# Antibody variants against a bacterial YCII-related protein

The target is a bacterial YCII-related domain-containing protein.

Target sequence: MKFIINVIDDQSNSGRPAEMAEINKFNDQLRVNGQFIFAGGLASPESADVIDNRNDANLSTGKPLFANKENFSGFWLIQAESIDVARKLAFAGSKACNRKVELRPLLG

Starting antibody Fv, numbered sequentially along each chain: VH: EVQLVQSGAEVKKPGSSVKVSCKASGYTSTKAINHWVRQAPGQGLEWIGEIVVSNGNTNYNQKFKDRATLTVDKSTSTAYMELSSLRSEDTAVYYCARLEYPEDSGEARHIWGQGTLVTVSS VL: DIQMTQSPSSVSASVGDRVTITCKASQGIFYRYAWYQQKPGKSPKLLIYAASTLASGVPSRFSDSGSGTDFTLTISSLQPEDFATYFCQQIFEFPYTFGGGTKVEIK

Predicted complex (target, then binder):
Amino acid sequence: MKFIINVIDDQSNSGRPAEMAEINKFNDQLRVNGQFIFAGGLASPESADVIDNRNDANLSTGKPLFANKENFSGFWLIQAESIDVARKLAFAGSKACNRKVELRPLLG
Amino acid sequence: EVQLVQSGAEVKKPGSSVKVSCKASGYTSTKAINHWVRQAPGQGLEWIGEIVVSNGNTNYNQKFKDRATLTVDKSTSTAYMELSSLRSEDTAVYYCARLEYPEDSGEARHIWGQGTLVTVSS
Amino acid sequence: DIQMTQSPSSVSASVGDRVTITCKASQGIFYRYAWYQQKPGKSPKLLIYAASTLASGVPSRFSDSGSGTDFTLTISSLQPEDFATYFCQQIFEFPYTFGGGTKVEIK
Repeated sequence: MKFIINVIDDQSNSGRPAEMAEINKFNDQLRVNGQFIFAGGLASPESADVIDNRNDANLSTGKPLFANKENFSGFWLIQAESIDVARKLAFAGSKACNRKVELRPLLG
Repeated sequence: EVQLVQSGAEVKKPGSSVKVSCKASGYTSTKAINHWVRQAPGQGLEWIGEIVVSNGNTNYNQKFKDRATLTVDKSTSTAYMELSSLRSEDTAVYYCARLEYPEDSGEARHIWGQGTLVTVSS
Repeated sequence: DIQMTQSPSSVSASVGDRVTITCKASQGIFYRYAWYQQKPGKSPKLLIYAASTLASGVPSRFSDSGSGTDFTLTISSLQPEDFATYFCQQIFEFPYTFGGGTKVEIK
């Protein structure tokens, strides 16, 4: 089963070297367990653009979807045997990056 | 106490293939990734690819993707690298390296084999 | 591919000297890098893995620092056993490329 772990930043975190060490260790553990598919960081919300072209609406906001303090800052795409395993990995990921995360199963 | 022991030196003709073995001994874990790196005489290090021991998934340096094949035999704790269509510029020492996270340890282990000289000459 | 530009290519130094070796990545690598020591005829030996974690048995005179794309390896007081070639490697995205190496030689 595949899952996304979305990383949520509330702008209270600096991304210090110690946090990067924990993230690197978590990534290595995902990889050695065959659970790593992909991971990426996201640019700041100033780079976000909500596009809506349903019915040729041609809308582009140049803004993030939600105008609040919290925003998506990165993600893990993982493979796990079950939602229970994925939830344990999400707890570990949240601790490693010192940020809130959202776990969501992929369809398919 | 984990050691990686590689197969012996080989002399090959251009256009042939070589298969280098890398046996892990001691207390080993399937929670590991085996890497292959080469070093031409007097030169730097070049990453060839990796194989995830638990599931056999591979990632290759695109430079080698059509010629390199990485495999692992979990029953013998042996990793293999096969390189085909050999050329003189493939003359190098080939190293296996292993990143291992034993279940009973919180610390990664980084282990290198002794290297295998492959000489390609006519 | 991420290019790792390592400098200097060689350093002449005496026992007790402070030695600094630099690597520059062609893009941000988020502290996913390693430093290796290699003596002639030997396999590389890991010194530092990902964000300043010393490998087991590596003396505390070895350290690293850096941010973004620029990373340094420092030997605070060079010892006779430290004369070797040093390599950096990025482990952020495939292929995991190495720097060109820095040979540390006796002055």

Every structure described here, and every gain, loss or tie, is computed rather than measured.

## CDR-L1 and target N24

Q: In round 1, what does VL R32Q do?

A: It comes out behind the starting design in the prediction. The arginine, in CDR-L1, rests against target N24 and hydrogen-bonds to it. Glutamine can also form hydrogen bonds, but it is shorter and uncharged. The variant cannot be placed reliably on the target, so its contacts are unknown, and the start remains the running best.

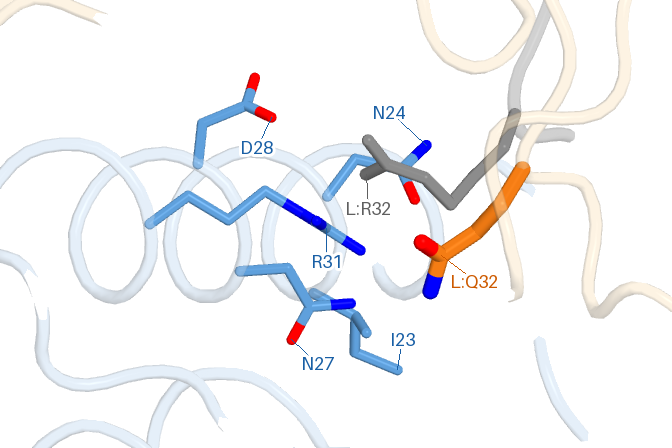
VL R32Q beside target N24, D28 and R31, with the old side chain gray, the new one orange and target residues blue. Throughout, dashed lines are the polar contacts of just the one model drawn; the text goes by what most predictions agree on, which may be fewer bonds.

Q: How does VH L99I + VL R32F fare in round 2?

A: The pair underperforms badly in silico and is dropped. VH L99, in CDR-H3, lies against target D28. Isoleucine branches closer to the backbone and may fit there differently, while phenylalanine at VL 32 has no side-chain group to hydrogen-bond with target N24. No dependable pose emerges, and the loss cannot be divided between the edits.

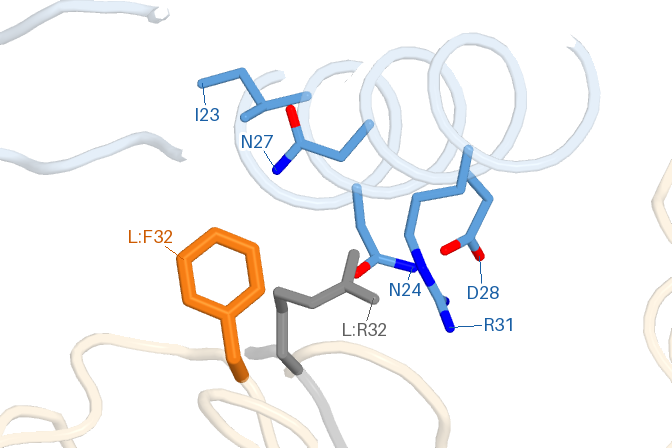
VL R32F near target N24, N27, D28 and R31.

Q: What if both edits fall in CDR-L1, as with VL Y31I + VL R32F in round 3?

A: The prediction puts this variant far behind, leaving the running best unchanged. VL Y31 leans on target P17 and M20, nonpolar surfaces suited to a broad ring. Isoleucine may cover them less well, but the new pose is uncertain and VL R32F could account for the loss.

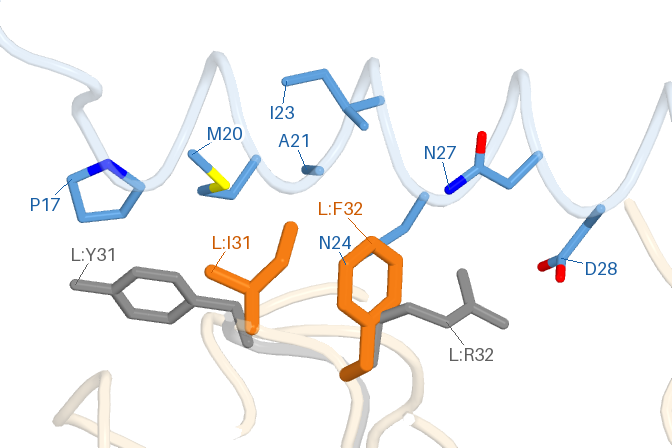
VL Y31I + VL R32F laid onto the earlier design's pose, near target P17, M20 and N24.

## The target surface from A21 to V32

Q: Round 4 brings VH I33M + VH E50Y. What follows?

A: It underperforms by a wide margin in silico and is not kept. VH I33, in CDR-H1, sits against target R31 and V32, while VH E50, in CDR-H2, forms a salt bridge with that same arginine. Tyrosine removes the negative charge, and methionine replaces a compact side chain with a flexible one. Either might hurt, and there is no trustworthy pose to consult.

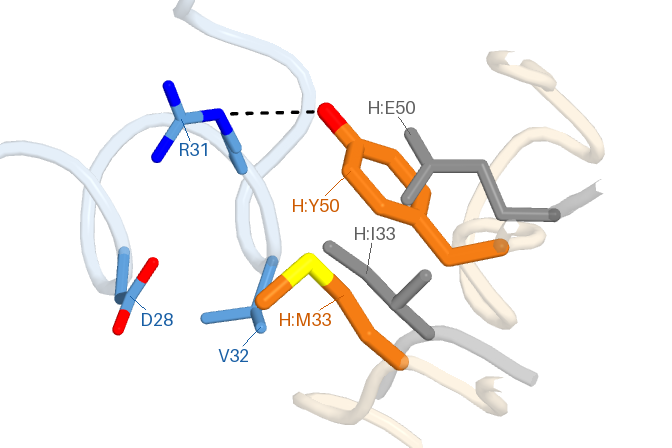
VH I33M + VH E50Y with target D28, R31 and V32.

Q: Does adding a hydroxyl through VL A51S matter in round 5?

A: The variant comes out about level in the prediction, so alanine stays. This CDR-L2 alanine touches target M20 and A21. Serine keeps the contact with target A21 and hydrogen-bonds to its backbone, but gives up target M20. A new hydrogen bond need not bring a net gain, since its partners must first part with water.

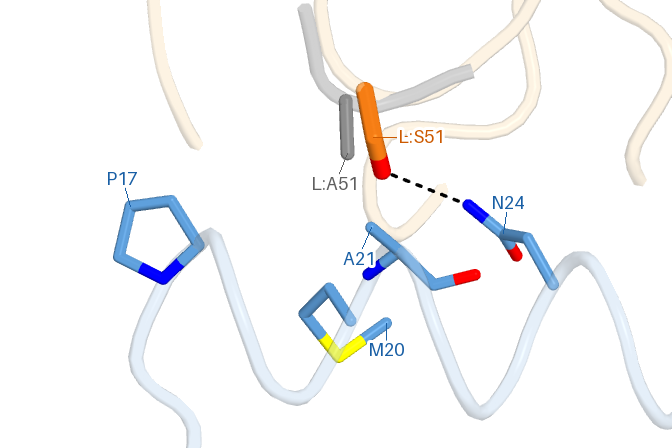
VL A51S next to target M20 and A21.

Q: Where does VH Y101R + VL Y96F land in round 6?

A: Behind the running best in the prediction, so neither edit carries forward. VH Y101, in CDR-H3, spreads across target K25, D28 and Q29, and VL Y96, in CDR-L3, hydrogen-bonds to target R31. Arginine could bring positive charge near target K25, and phenylalanine lacks the bonding hydroxyl. With the pose unresolved, both explanations are tentative.

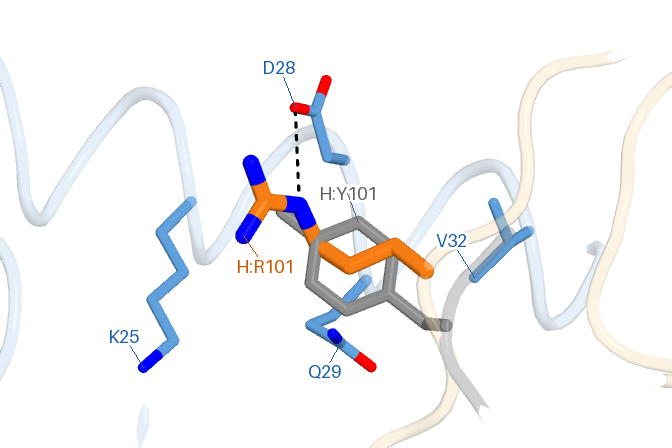
VH Y101R among target K25, D28, Q29 and V32.

Q: What does the much larger side chain of VL A51Y do in round 7?

A: In silico it roughly ties, and is not adopted. Tyrosine reaches target P17 in place of alanine's contacts with target M20 and A21. Elsewhere, VH S54 loses its hydrogen bond to the target V32 backbone, and VH Y101 loses contact with target K25. The interface appears to absorb the bulk by rearranging.

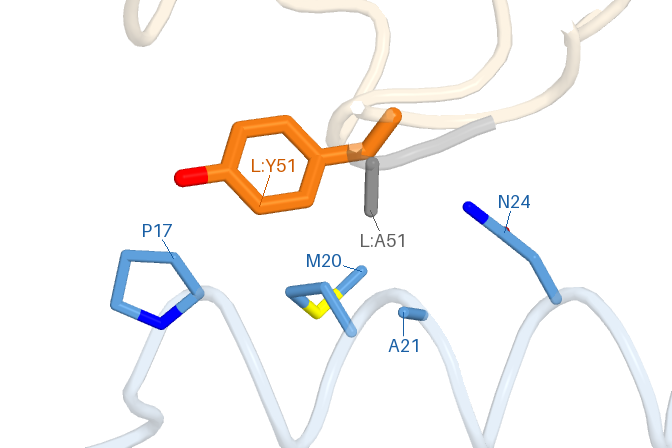
VL A51Y with target P17, M20 and A21.

Q: And VL R32Y, alone, in round 8?

A: It falls far behind in the prediction, and the start is still the running best. Where arginine hydrogen-bonds to target N24, tyrosine yields no credible bound arrangement. This single edit, together with the phenylalanine pairs, suggests that an aromatic ring suits VL 32 poorly, even with a hydroxyl attached.

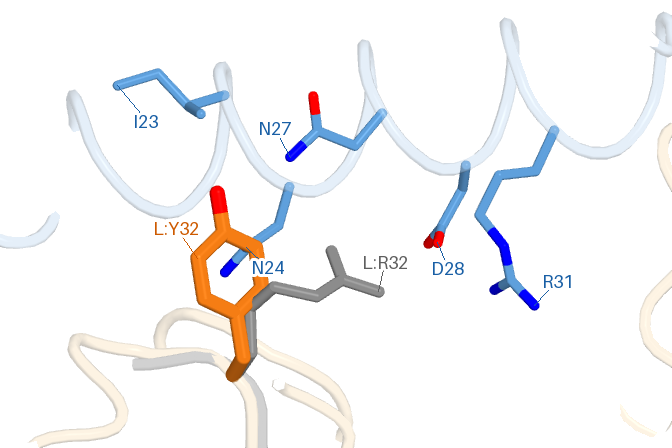
VL R32Y laid onto the earlier design's pose, beside target N24, D28 and R31.

## CDR-H3 and target K25 to V32

Q: Round 9 removes a hydroxyl with VH Y101F. What is the effect?

A: The variant outperforms the start in silico and becomes the running best. Tyrosine contacts target K25, D28 and Q29, whereas phenylalanine contacts target D28, Q29 and V32. A wholly nonpolar ring plausibly settles better against valine and the carbon portions of its polar neighbours.

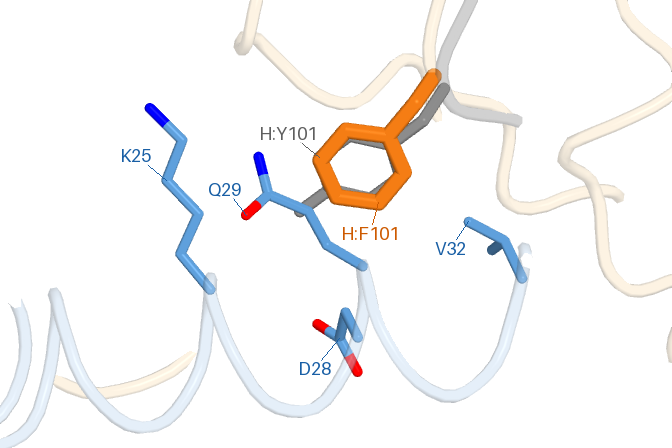
VH Y101F against target K25, D28, Q29 and V32.

Q: How does VH G106D + VL F30S compare in round 10?

A: It comes out ahead in the prediction, and both edits carry forward. The backbone of VH G106, in CDR-H3, hydrogen-bonds to target K25, while aspartate only grazes target K25 and Q29. VL 30, in CDR-L1, skims target M20 and N24 both before and after, and VH K31 loses its contact with target N33. These contacts do not explain the gain. An acid near a lysine might help, as might removing a little-used hydrophobic ring, but neither edit is isolated.

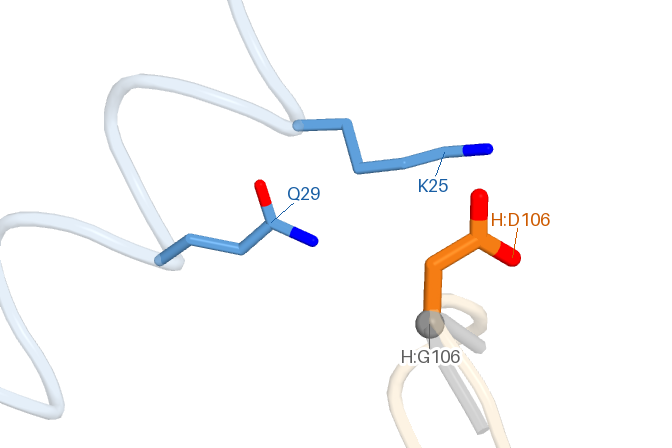
VH G106D near target K25 and Q29.

## CDR-H1, CDR-H2 and target R31 to N33

Q: What happens with VH A32F in round 11?

A: It underperforms the running best heavily in silico and is discarded. This CDR-H1 position hardly meets target V32 as either alanine or phenylalanine. However, VH K31 loses its contact with target V32, and VH F101 loses the one it has by now with target K25. The ring probably disturbs neighbouring loops while adding little contact itself.

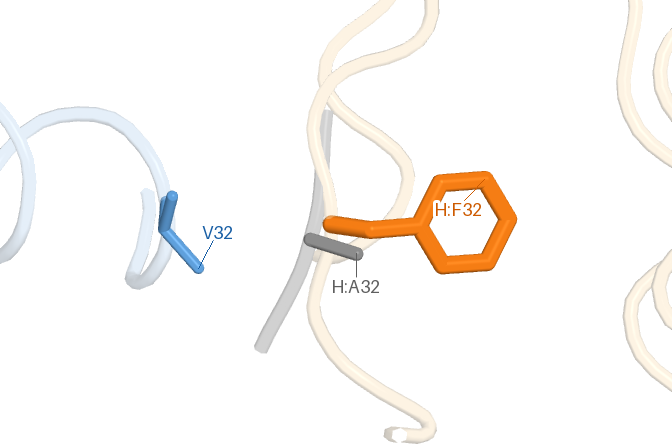
VH A32F beside target V32.

Q: What about VH I33F + VH E50W in round 12?

A: This pair ends up far behind in the prediction, so the running best holds. The edits replace the isoleucine lying against target R31 and V32, and the glutamate that pairs with that arginine. Crowding and lost charge are both plausible causes, though no reliable pose is available. As in round 4, the positions change together and cannot be judged separately.

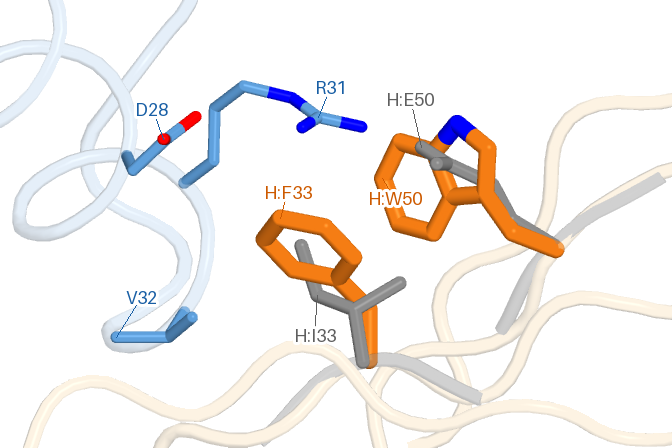
VH I33F + VH E50W laid onto the earlier design's pose, with target D28, R31 and V32.

Q: Round 13 combines VH S54V + VL R32E. How does it do?

A: It outperforms the running best in silico and takes its place. VH S54, in CDR-H2, by now only brushes target V32, N33 and G34, whereas valine settles against target N33. VL R32 has its hydrogen bond to target N24 and a salt bridge to target D28, but also sits close to the positive target R31. Glutamate makes only glancing contact with target N24 and R31.

Turning repulsion into attraction may repay the lost bonds, which neutral glutamine and the aromatic rings could not do in the same way. The valine could also be responsible for the gain.

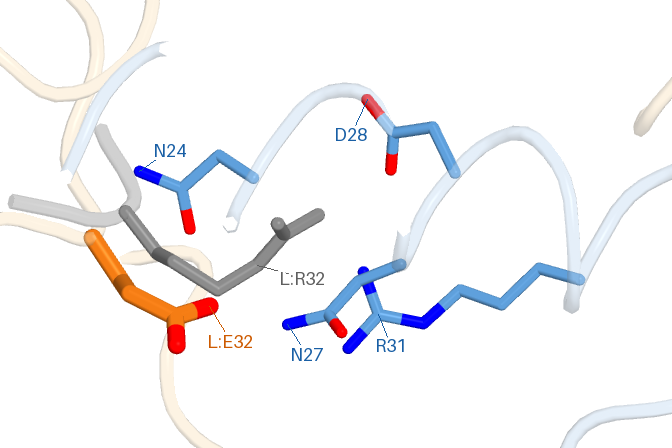
VL R32E near target N24, D28 and R31.

## The VH loops over target K25 to N33

Q: In round 14, what comes of VH F101Y + VH D106E?

A: The variant comes out behind in the prediction and is set aside. Either ring at VH 101 contacts target K25, D28, Q29 and V32. In the running best, VH D106 and VH E107 both form salt bridges with target K25. In the variant, the longer VH E106 scarcely contacts that lysine, and the VH E107 bridge disappears too. Lost charge pairing probably contributes, though round 9 suggests that the restored hydroxyl also has a cost.

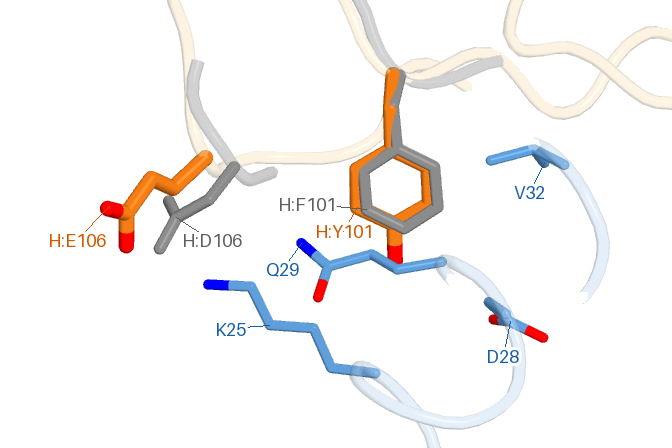
VH F101Y + VH D106E with target K25, D28, Q29 and V32.

Q: How does VH K31G + VH F101R perform in round 15?

A: It underperforms severely in silico, and neither edit is kept. Glycine removes the CDR-H1 side chain that rests on target V32 and N33, and arginine replaces the ring lying between target K25 and V32. The pose is too uncertain to read. Both variants with arginine at VH 101 fall behind, but each carries another edit.

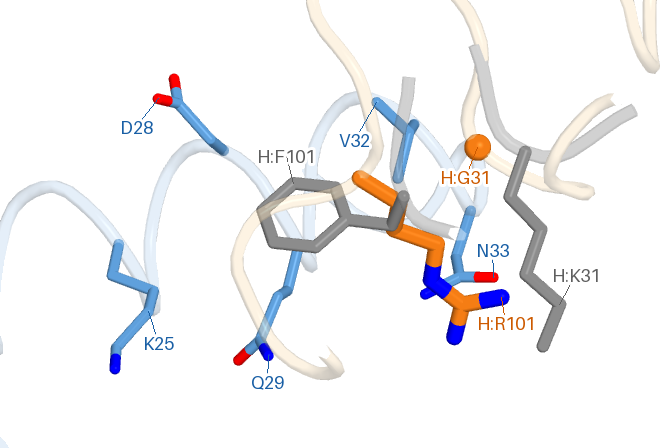
VH K31G + VH F101R laid onto the earlier design's pose, near target K25, D28, V32 and N33.

## The whole interface

The overall best is the round 13 design, carrying VH S54V + VH Y101F + VH G106D + VL F30S + VL R32E. It comes out far ahead of the start in the prediction, and its interface is modelled with moderate confidence.

Its sequence: VH: EVQLVQSGAEVKKPGSSVKVSCKASGYTSTKAINHWVRQAPGQGLEWIGEIVVVNGNTNYNQKFKDRATLTVDKSTSTAYMELSSLRSEDTAVYYCARLEFPEDSDEARHIWGQGTLVTVSS VL: DIQMTQSPSSVSASVGDRVTITCKASQGISYEYAWYQQKPGKSPKLLIYAASTLASGVPSRFSDSGSGTDFTLTISSLQPEDFATYFCQQIFEFPYTFGGGTKVEIK

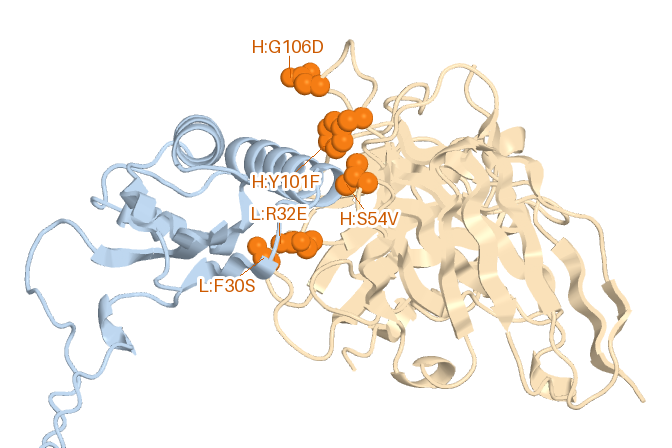
The whole final complex, with the target pale blue, the binder pale orange and side chains that differ from the start as orange spheres.

On this mostly helical site, the predictions favor nonpolar packing around target V32. Phenylalanine at VH 101 has the clearest support, alongside VH L99 and VH I33, while VH K31 and VH V54 cover target N33. They also favor acids beside target K25, supplied by VH D106 and VH E107.

In the favored light chain, the VL Y31 ring covers target P17 and M20, VL A50 meets target N24, and framework VL Y49 hydrogen-bonds to target D28. VL 51 accepts alanine, serine or tyrosine about equally. Glutamate at VL 32 and serine at VL 30, like VH V54 and VH D106, are supported only through paired edits.

The predictions disfavor glutamine or aromatic rings at VL 32 and phenylalanine at VH 32. On the evidence of paired edits, they also argue against arginine at VH 101, lengthening VH D106 to glutamate, and replacing VH I33 and VH E50 together with longer or bulkier residues.